The target is a bacterial stress-response A/B barrel domain-containing protein.

Target sequence: MLRHVFIINVKEEISDDVVEQKMAEMRAMKEKETVIEEIMVGRTRGLFGRPDAVMMVVDLKDKAAFDVLIRSRTHIDIAEKAEEAFDMQSADIAQIEY

Starting minibinder sequence: MKKSLEEELVRLFSEVLEALEKGDKEKAIEKAEELLENGYEAIRELGVPEEDADLIIFLMKFIKFLVEKNAGIEEIEELFKDLIEAVREMQ

The predicted pose of the binder on its target:
């Protein structure tokens, strides 16, 4: 299994409603992309680390499944609009195998 | 025209790779931005269909992101192969 982690800061001017909509769109990828085994999306509240960010965790079977997801229309549509709510320079990603 | 885009992207990416191999991160980022800027211009001038353009733009942006985040050269090369394949499929 491959676990992909994505985290990105929310822009200061962005309303909570917009952030919730973006997170709902990210969660909805599971309905459209069968390669997604599990997905979790949450907003951080800064116990340690980032005080206001969105974190996405996606479980996939392998690298080939990850490539399918990343290149999918579903993902590209979300990525294309991400800068509307998120600070793209703050983005970070990591992948682990388990 | 498609050959010209592919040839230009290959040239620009070779410069990204050269900078990465030398450990010159600032130059690698500069060259990755040039790759993205030239790709935008070419897509606009050629009138590339939206669906093809979106994939090519995403791949160029992802290459730049990986350069900025110090990803491995092998991972960056893999994405560039995907970019060139996408460009060739436009033909």
């Amino acid at each position: 299994m491959l676990r992909h982690v994505f985290i990105i800061n929310v822009k200061e001017e962005i309303s909570d409603d917009v952030v919730e909509q973006k997170m709902a769109e990210m969660r909805a990828m599971k309905e459209k992309e069968t390669v997604i085994e599990e997905i979790m999306v949450g907003r951080t509240r800064g116990l340690f680390g980032r005080p206001d960010a969105v974190m996405m965790v996606v479980d996939l079977k392998d690298k080939a499944a990850f490539d399918v997801l990343i290149r999918s229309r579903t993902h590209i549509d979300i990525a294309e609009k991400a800068e509307e709510a998120f600070d793209m320079q703050s983005a970070d990603i990591a992948q682990i195998e388990y | 025209m498609k050959k010209s885009l592919e040839e230009e992207l290959v040239r620009l990416f070779s410069e990204v790779l050269e900078a990465l191999e030398k450990g010159d991160k600032e130059k690698a980022i500069e060259k990755a931005e040039e790759l993205l800027e030239n790709g935008y211009e070419a897509i606009r001038e050629l009138g590339v269909p939206e669906e093809d353009a979106d994939l090519i733009i995403f791949l160029m942006k992802f290459i730049k992101f990986l350069v900025e985040k110090n990803a491995g050269i092998e991972e960056i090369e893999e994405l560039f192969k995907d970019l060139i394949e996408a460009v060739r499929e436009m033909q």

Every structure and every effect on binding described here is a computed prediction, not a measurement.

What is the predicted binding consequence of mutating the binder's Phe65 to Val?

Result: Decline, and a large one. In the starting design, Phe65 extends from the binder's third helix to lie against the target's Ala91, Asp92 and Ile93, where a loop runs into a strand. The Val variant cannot be placed on the target with confidence, so its contacts are unknown. A small, branched side chain probably cannot cover the surface that the ring does. The starting design remains the running best.

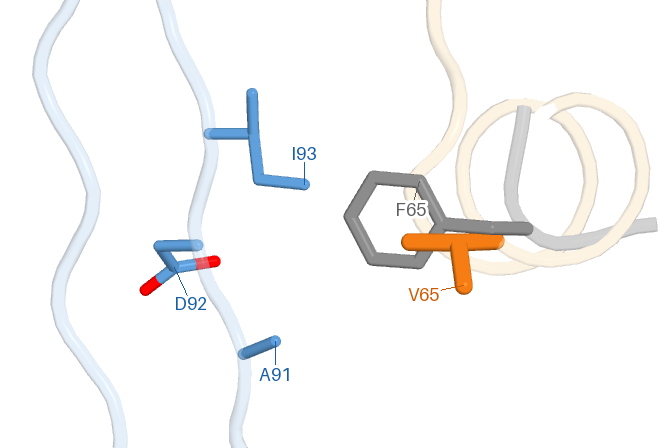
Binder Phe65 to Val beside target Ala91, Asp92 and Ile93, with the old side chain in gray, the new one in orange and the target's residues in blue. Each close-up shows one of several predicted models, with close polar atoms joined by dashes; the description keeps to bonds found in a majority of the models.

How does binding shift, if at all, when the binder takes both Leu55 to Glu and Asp82 to Leu?

Result: Predicted binding shifts sharply upward. On the third helix, Leu55 rests against target Arg71 and Ile76; Glu55 gives up Ile76 but adds a salt bridge to Arg71. On the fourth helix, Leu82 loses the bridge that Asp82 makes to Arg71 and lies against both that residue and target Asp67. Elsewhere, binder Glu89 now pairs with Arg71, and binder Phe62 reaches target Phe66.

The arginine may be better served with acids around it and a nonpolar neighbor alongside, though neither mutation can be credited alone. Both are carried forward in the new running best.

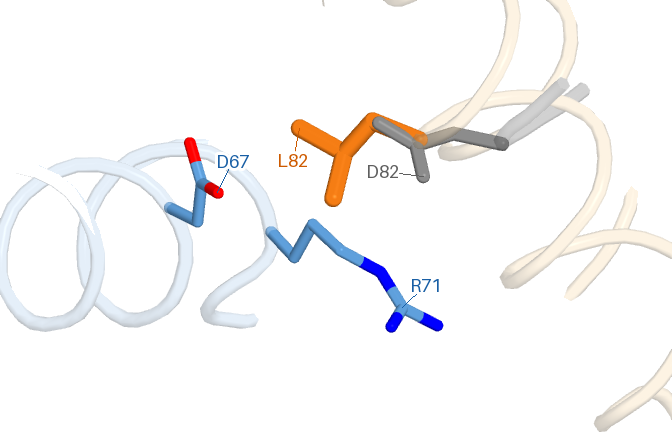
Binder Asp82 to Leu, with target Asp67 and Arg71.

Does Ala86 to Glu in the binder weaken binding?

Result: Yes, it is predicted to weaken it greatly. Ala86, on the fourth helix, only grazes target Arg71, and the Glu variant yields no reliable model of the complex. Another acid near an arginine looks attractive, but there may be too little room for it, or too much negative charge already nearby. Ala86 stays.

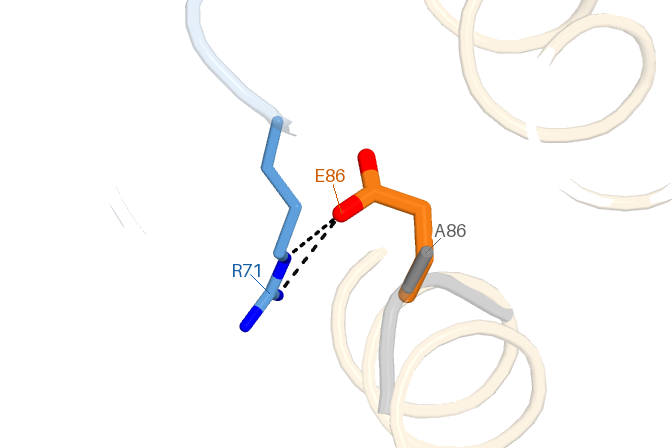
Binder Ala86 to Glu, with target Arg71.

If you tried Glu51 to Gln together with Leu82 to Asn in the binder, what outcome would you anticipate?

Result: A decline in predicted binding. Gln51, on the third helix, keeps the backbone hydrogen bond that Glu51 makes to target Arg73 and also leans against that residue. Asn82 still touches target Arg71, but replaces leucine's packing against target Asp67 with a hydrogen bond. That may be a poor trade, although this variant alone cannot separate the two mutations. Neither is kept.

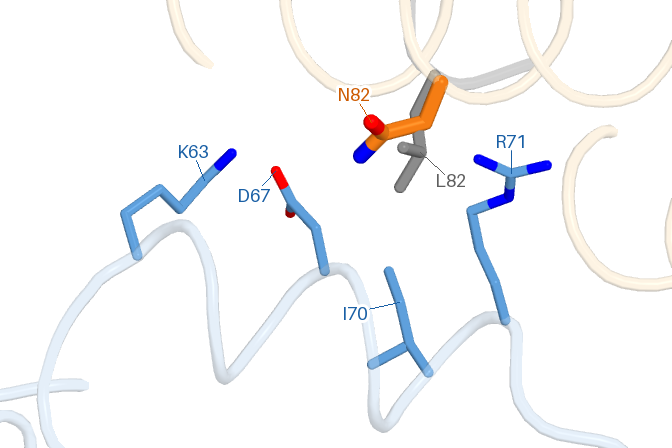
Binder Leu82 to Asn, with target Lys63, Asp67, Io70 and Arg71.

What verdict describes the predicted effect on binding of the binder's Glu78 to His?

Result: Improvement. In the running best, Glu78 on the fourth helix makes only glancing contact with target Lys63. His78 settles against both Lys63 and target Asp67 and forms a hydrogen bond to the aspartate. A ring that can donate a hydrogen bond plausibly suits this acidic neighbor better than another carboxylate does. This variant becomes the running best.

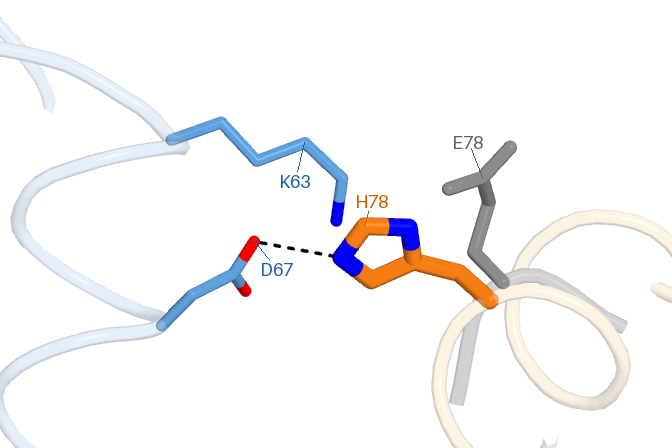
Binder Glu78 to His, with target Lys63 and Asp67.

Can you tell how binding shifts, if at all, with the binder's Glu51 to Gln on its own?

Result: Predicted binding does not appreciably shift. The backbone hydrogen bond to target Arg73 survives, and glutamine's added contact with that residue brings no evident benefit. This suggests that Leu82 to Asn is the costly half of the earlier pair, although the binder has since gained His78. The running best keeps Glu51.

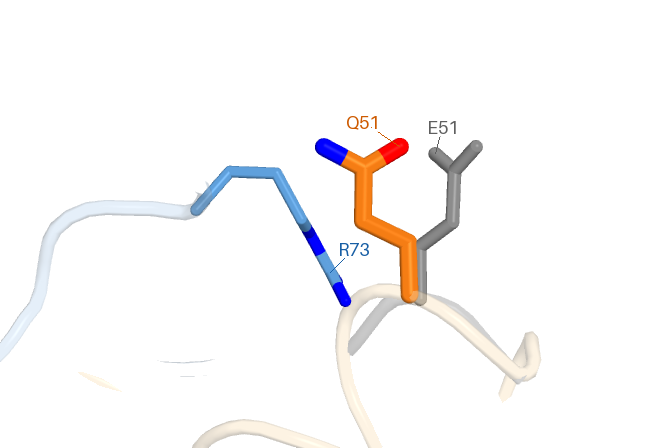
Binder Glu51 to Gln, with target Arg73.

Is binding weakened by Glu89 to Leu in the binder?

Result: Yes, according to the prediction. Glu89, on the fourth helix, forms a salt bridge with target Arg71, whereas Leu89 hardly reaches it. Losing the charge pair with almost no packing in return is the likely cost. Glu89 is retained.

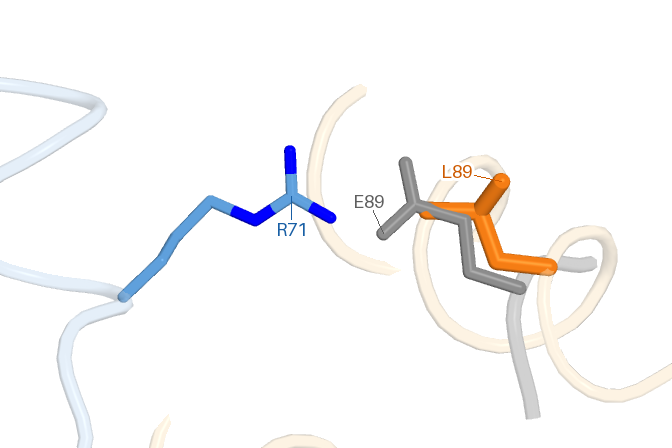
Binder Glu89 to Leu, with target Arg71.

What would you expect for binding if you tried Leu82 to Phe in the binder?

Result: A steep predicted decline. In the running best, Leu82 nestles against target Asp67, Ile70 and Arg71, and Phe82 no longer touches Ile70. Packing is also lost between binder Glu55 and target Arg71, binder Phe58 and target Ile70, and binder His78 and target Lys63. The spread of these losses suggests that the ring is too bulky and pries its neighbors away from the target. Leu82 stays.

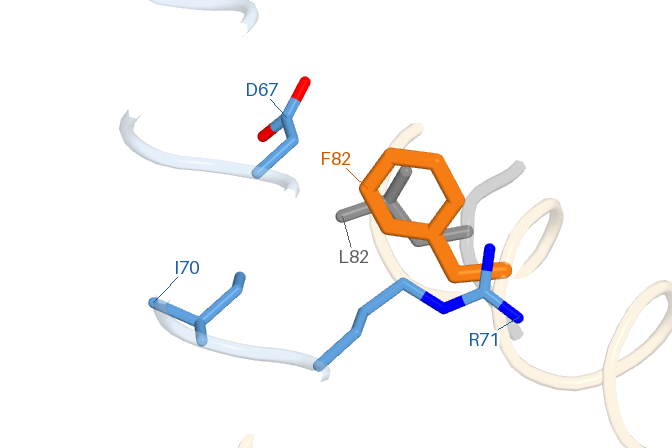
Binder Leu82 to Phe, with target Asp67, Ile70 and Arg71.

What does the binder's Asp54 to Arg do to predicted binding?

Result: Improvement. Asp54, on the third helix, makes a salt bridge with target Arg73 but sits close to the negative charge of target Glu80. Arg54 touches the same residues with the charge relationships reversed: it bridges to Glu80 and also to target Asp77, while lying near the positive Arg73. Binder Glu51 meanwhile takes up a salt bridge with Arg73. Pairing with the acidic patch appears to outweigh the new repulsion, and this variant becomes the running best.

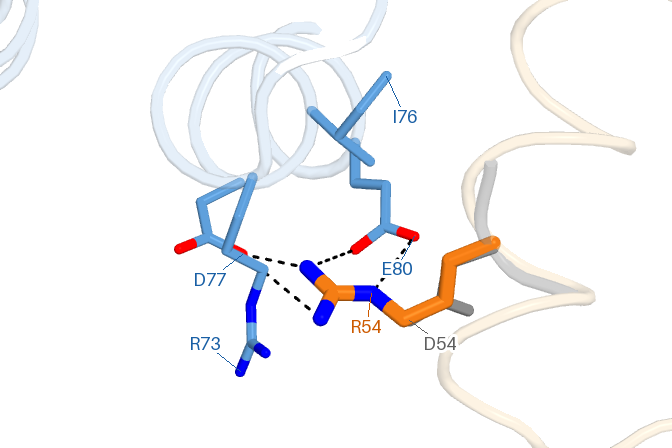
Binder Asp54 to Arg, with target Arg73, Ile76, Asp77 and Glu80.

Which way does binding move, if at all, with Arg54 to His in the binder?

Result: It is predicted to move downward. His54 forms hydrogen bonds to target Arg73, Asp77 and Glu80 and touches target Ile76, but arginine's salt bridges are gone. Binder Glu51 also loses its bridge to Arg73, and binder Phe58 its contact with target Ile70. Histidine is shorter and mostly uncharged, and its hydrogen bonds seem an inadequate substitute for charge pairing. Arg54 is kept.

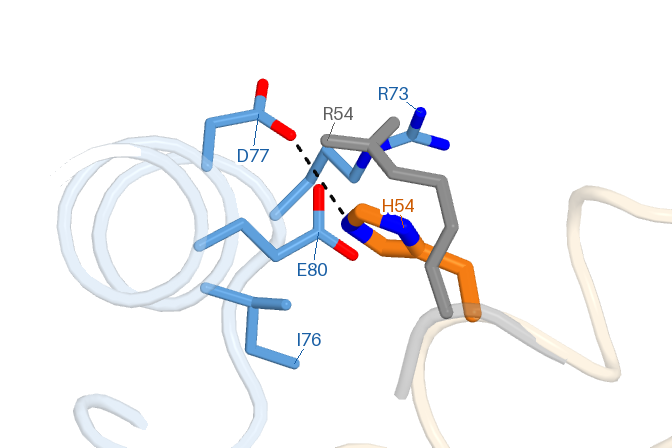
Binder Arg54 to His, with target Arg73, Ile76, Asp77 and Glu80.

Does mutating the binder's Phe62 to Ile weaken binding?

Result: Yes, modelled binding is weaker. From the third helix, Phe62 spans a hydrophobic patch made of target Phe66, Ile70 and Ile93, while Ile62 merely brushes Ile70. Binder Phe65 also slips off target Asp92, which gains a salt bridge with binder Lys69. Isoleucine is hydrophobic too, so what it lacks is probably the ring's reach and breadth. Phe62 remains.

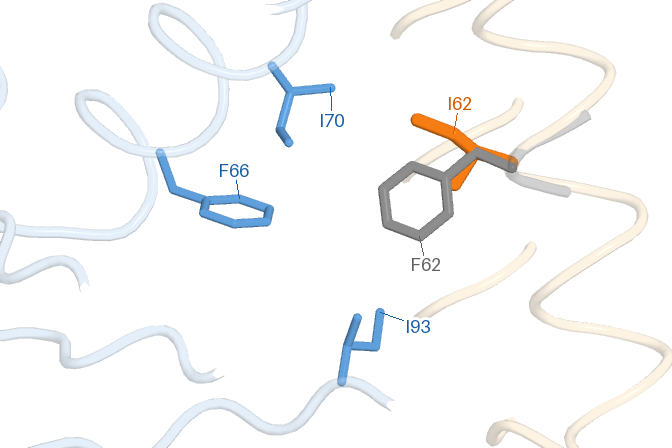
Binder Phe62 to Ile, with target Phe66, Ile70 and Ile93.

If you put Glu55 to Arg into the binder, what outcome would you anticipate?

Result: A decline in computed binding. Glu55 lies against target Arg71 and pairs with its charge. Arg55 does neither and contacts target Ile76 instead, as might be expected of a positive side chain avoiding another. The running best keeps Glu55.

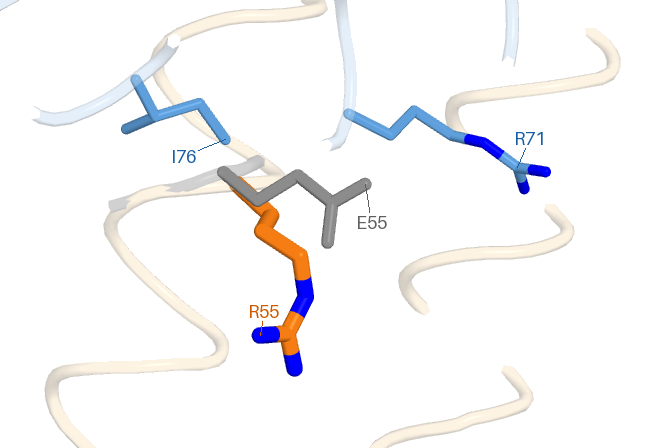
Binder Glu55 to Arg, with target Arg71 and Ile76.

Which verdict sums up the predicted binding consequence of the binder's Glu89 to Arg?

Result: Decline. The salt bridge to target Arg71 gives way to a close approach of positive charges. Since both leucine and arginine fall short of glutamate here, the negative charge is probably what matters. The mutation is dropped.

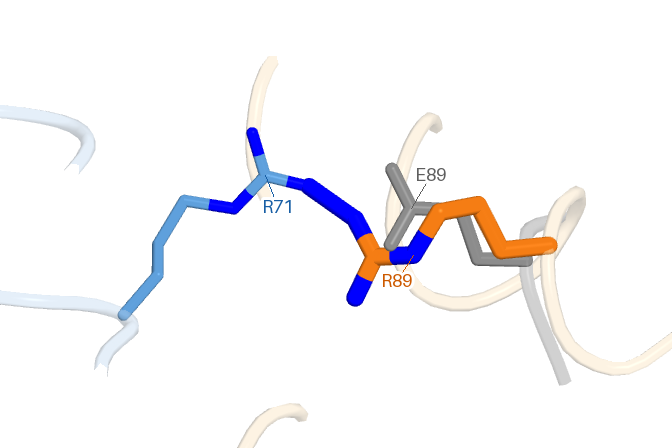
Binder Glu89 to Arg, with target Arg71.

How does binding shift, if at all, in the binder's Glu51 to Arg variant?

Result: It stays about level in the prediction. Glu51 has a salt bridge to target Arg73, and Arg51 puts a like charge there instead, so the contacts do not explain the outcome. With glutamine also tolerated, position 51 appears to contribute little through its side chain. The running best is unchanged.

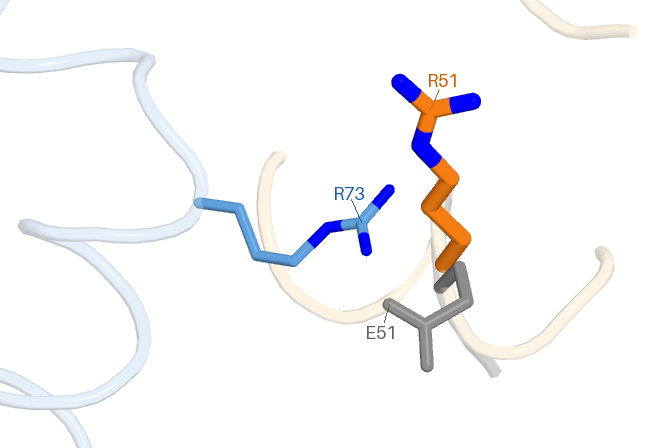
Binder Glu51 to Arg, with target Arg73.

Do His78 to Tyr and Leu82 to Glu, made together in the binder, weaken binding?

Result: Yes, the predicted loss is large. Tyr78 reproduces histidine's contacts with target Lys63 and Asp67, including the hydrogen bond. Glu82 exchanges leucine's packing against target Arg71 for a salt bridge, but brings a negative charge up against Asp67. Binder Phe65 also loses touch with target Asp92. Repulsion at position 82 is a plausible cause, though a cost from the larger tyrosine cannot be excluded. Neither mutation is carried forward.

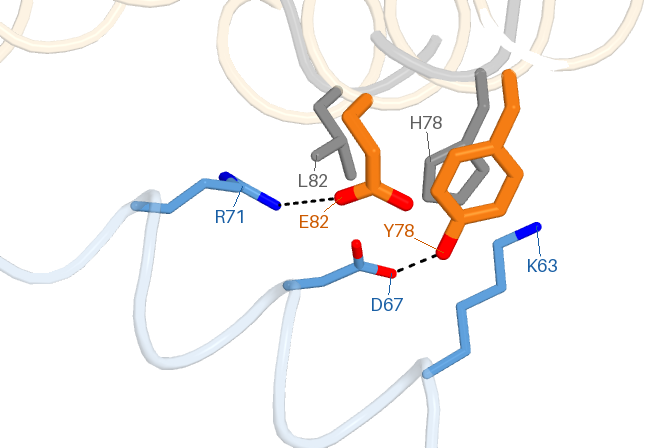
Binder His78 to Tyr and Leu82 to Glu, with target Lys63, Asp67 and Arg71.

What would you anticipate from combining Lys69 to Thr and Glu89 to Asp in the binder?

Result: A decline in modelled binding. Lys69, on the third helix, donates a hydrogen bond to the backbone of target Ala91, whereas Thr69 only skims target Met88, Gln89 and Ala91. Asp89 preserves the salt bridge to target Arg71.

Binder Phe65 trades target Asp92 for Met88, and binder Glu68 gains a hydrogen bond to target Gln89. Binder Phe58 and His78 lose their packing against target Ile70 and Asp67, respectively. The shorter side chains may let the binder settle differently, but their effects cannot be separated. Both mutations are discarded.

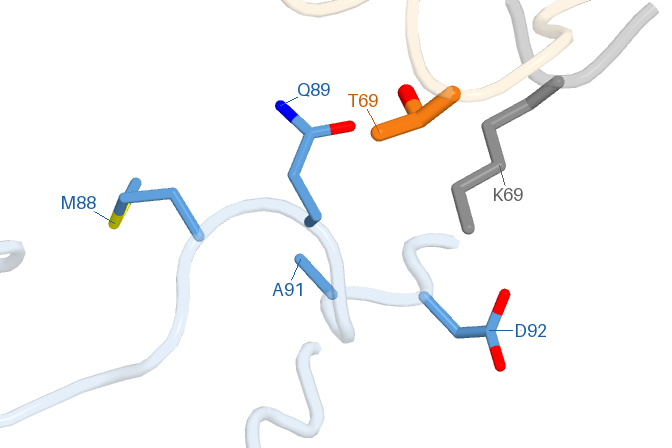
Binder Lys69 to Thr, with target Met88, Gln89, Ala91 and Asp92.

What follows for predicted binding from the binder's Arg54 to Glu?

Result: Decline. Glu54 pairs with target Arg73, but faces like charges at target Asp77 and Glu80, where arginine makes salt bridges. Binder Glu51 swaps its own bridge to Arg73 for a backbone hydrogen bond. As with aspartate, pairing with Arg73 seems worth less than complementing the acidic patch. Arg54 stays.

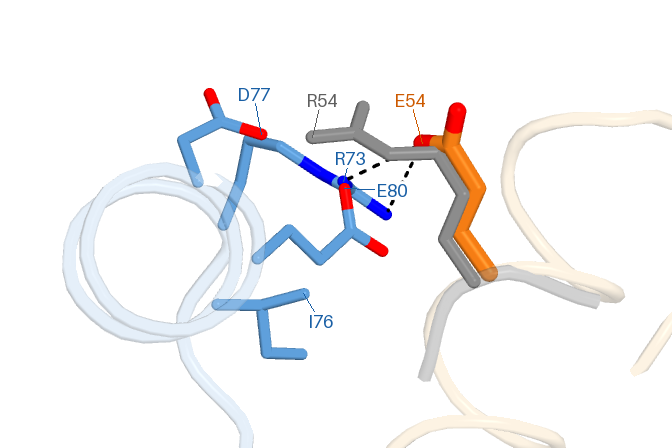
Binder Arg54 to Glu, with target Arg73, Ile76, Asp77 and Glu80.

The best design overall carries Asp54 to Arg, Leu55 to Glu, Glu78 to His and Asp82 to Leu. Its predicted binding is far better than that of the starting design, and its interface is modelled with confidence.

Final sequence: MKKSLEEELVRLFSEVLEALEKGDKEKAIEKAEELLENGYEAIRELGVPEEDAREIIFLMKFIKFLVEKNAGIEEIEHLFKLLIEAVREMQ

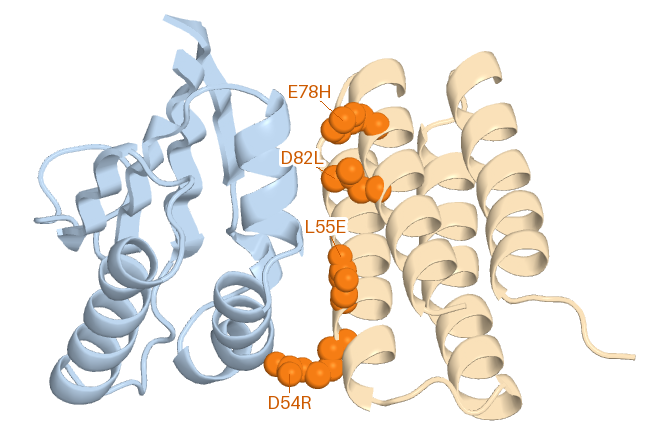
The whole final complex, with the target in pale blue, the binder in pale orange and the side chains that differ from the start as orange spheres.

Against this target, the predictions favor an aromatic core on the binder's third helix. Phe62 covers target Phe66, Ile70 and Ile93, and Phe65 covers target Ala91 to Ile93; a smaller aliphatic side chain fares worse at each. Binder Phe58 lies against target Ile70, His75, Ile76 and Ala79, though it is never varied.

Around that core, they favor matched polar partners: arginine at binder position 54 for target Asp77 and Glu80, glutamates at 55 and 89 for target Arg71, and histidine at 78 for target Lys63 and Asp67. Binder Glu75 and Glu85 add untested salt bridges to Lys63 and Arg71, respectively, and the hydrogen bond from binder Lys69 to the target's backbone may be worth preserving. Binder position 82 does best with a medium-sized nonpolar leucine, while position 51 tolerates either charge or none.

In the binder, the predictions argue against a bulky ring at 82 and probably a polar or acidic residue there, glutamate in place of Ala86, an acid or histidine at 54, and arginine at 55 or 89, where it would face target Arg71.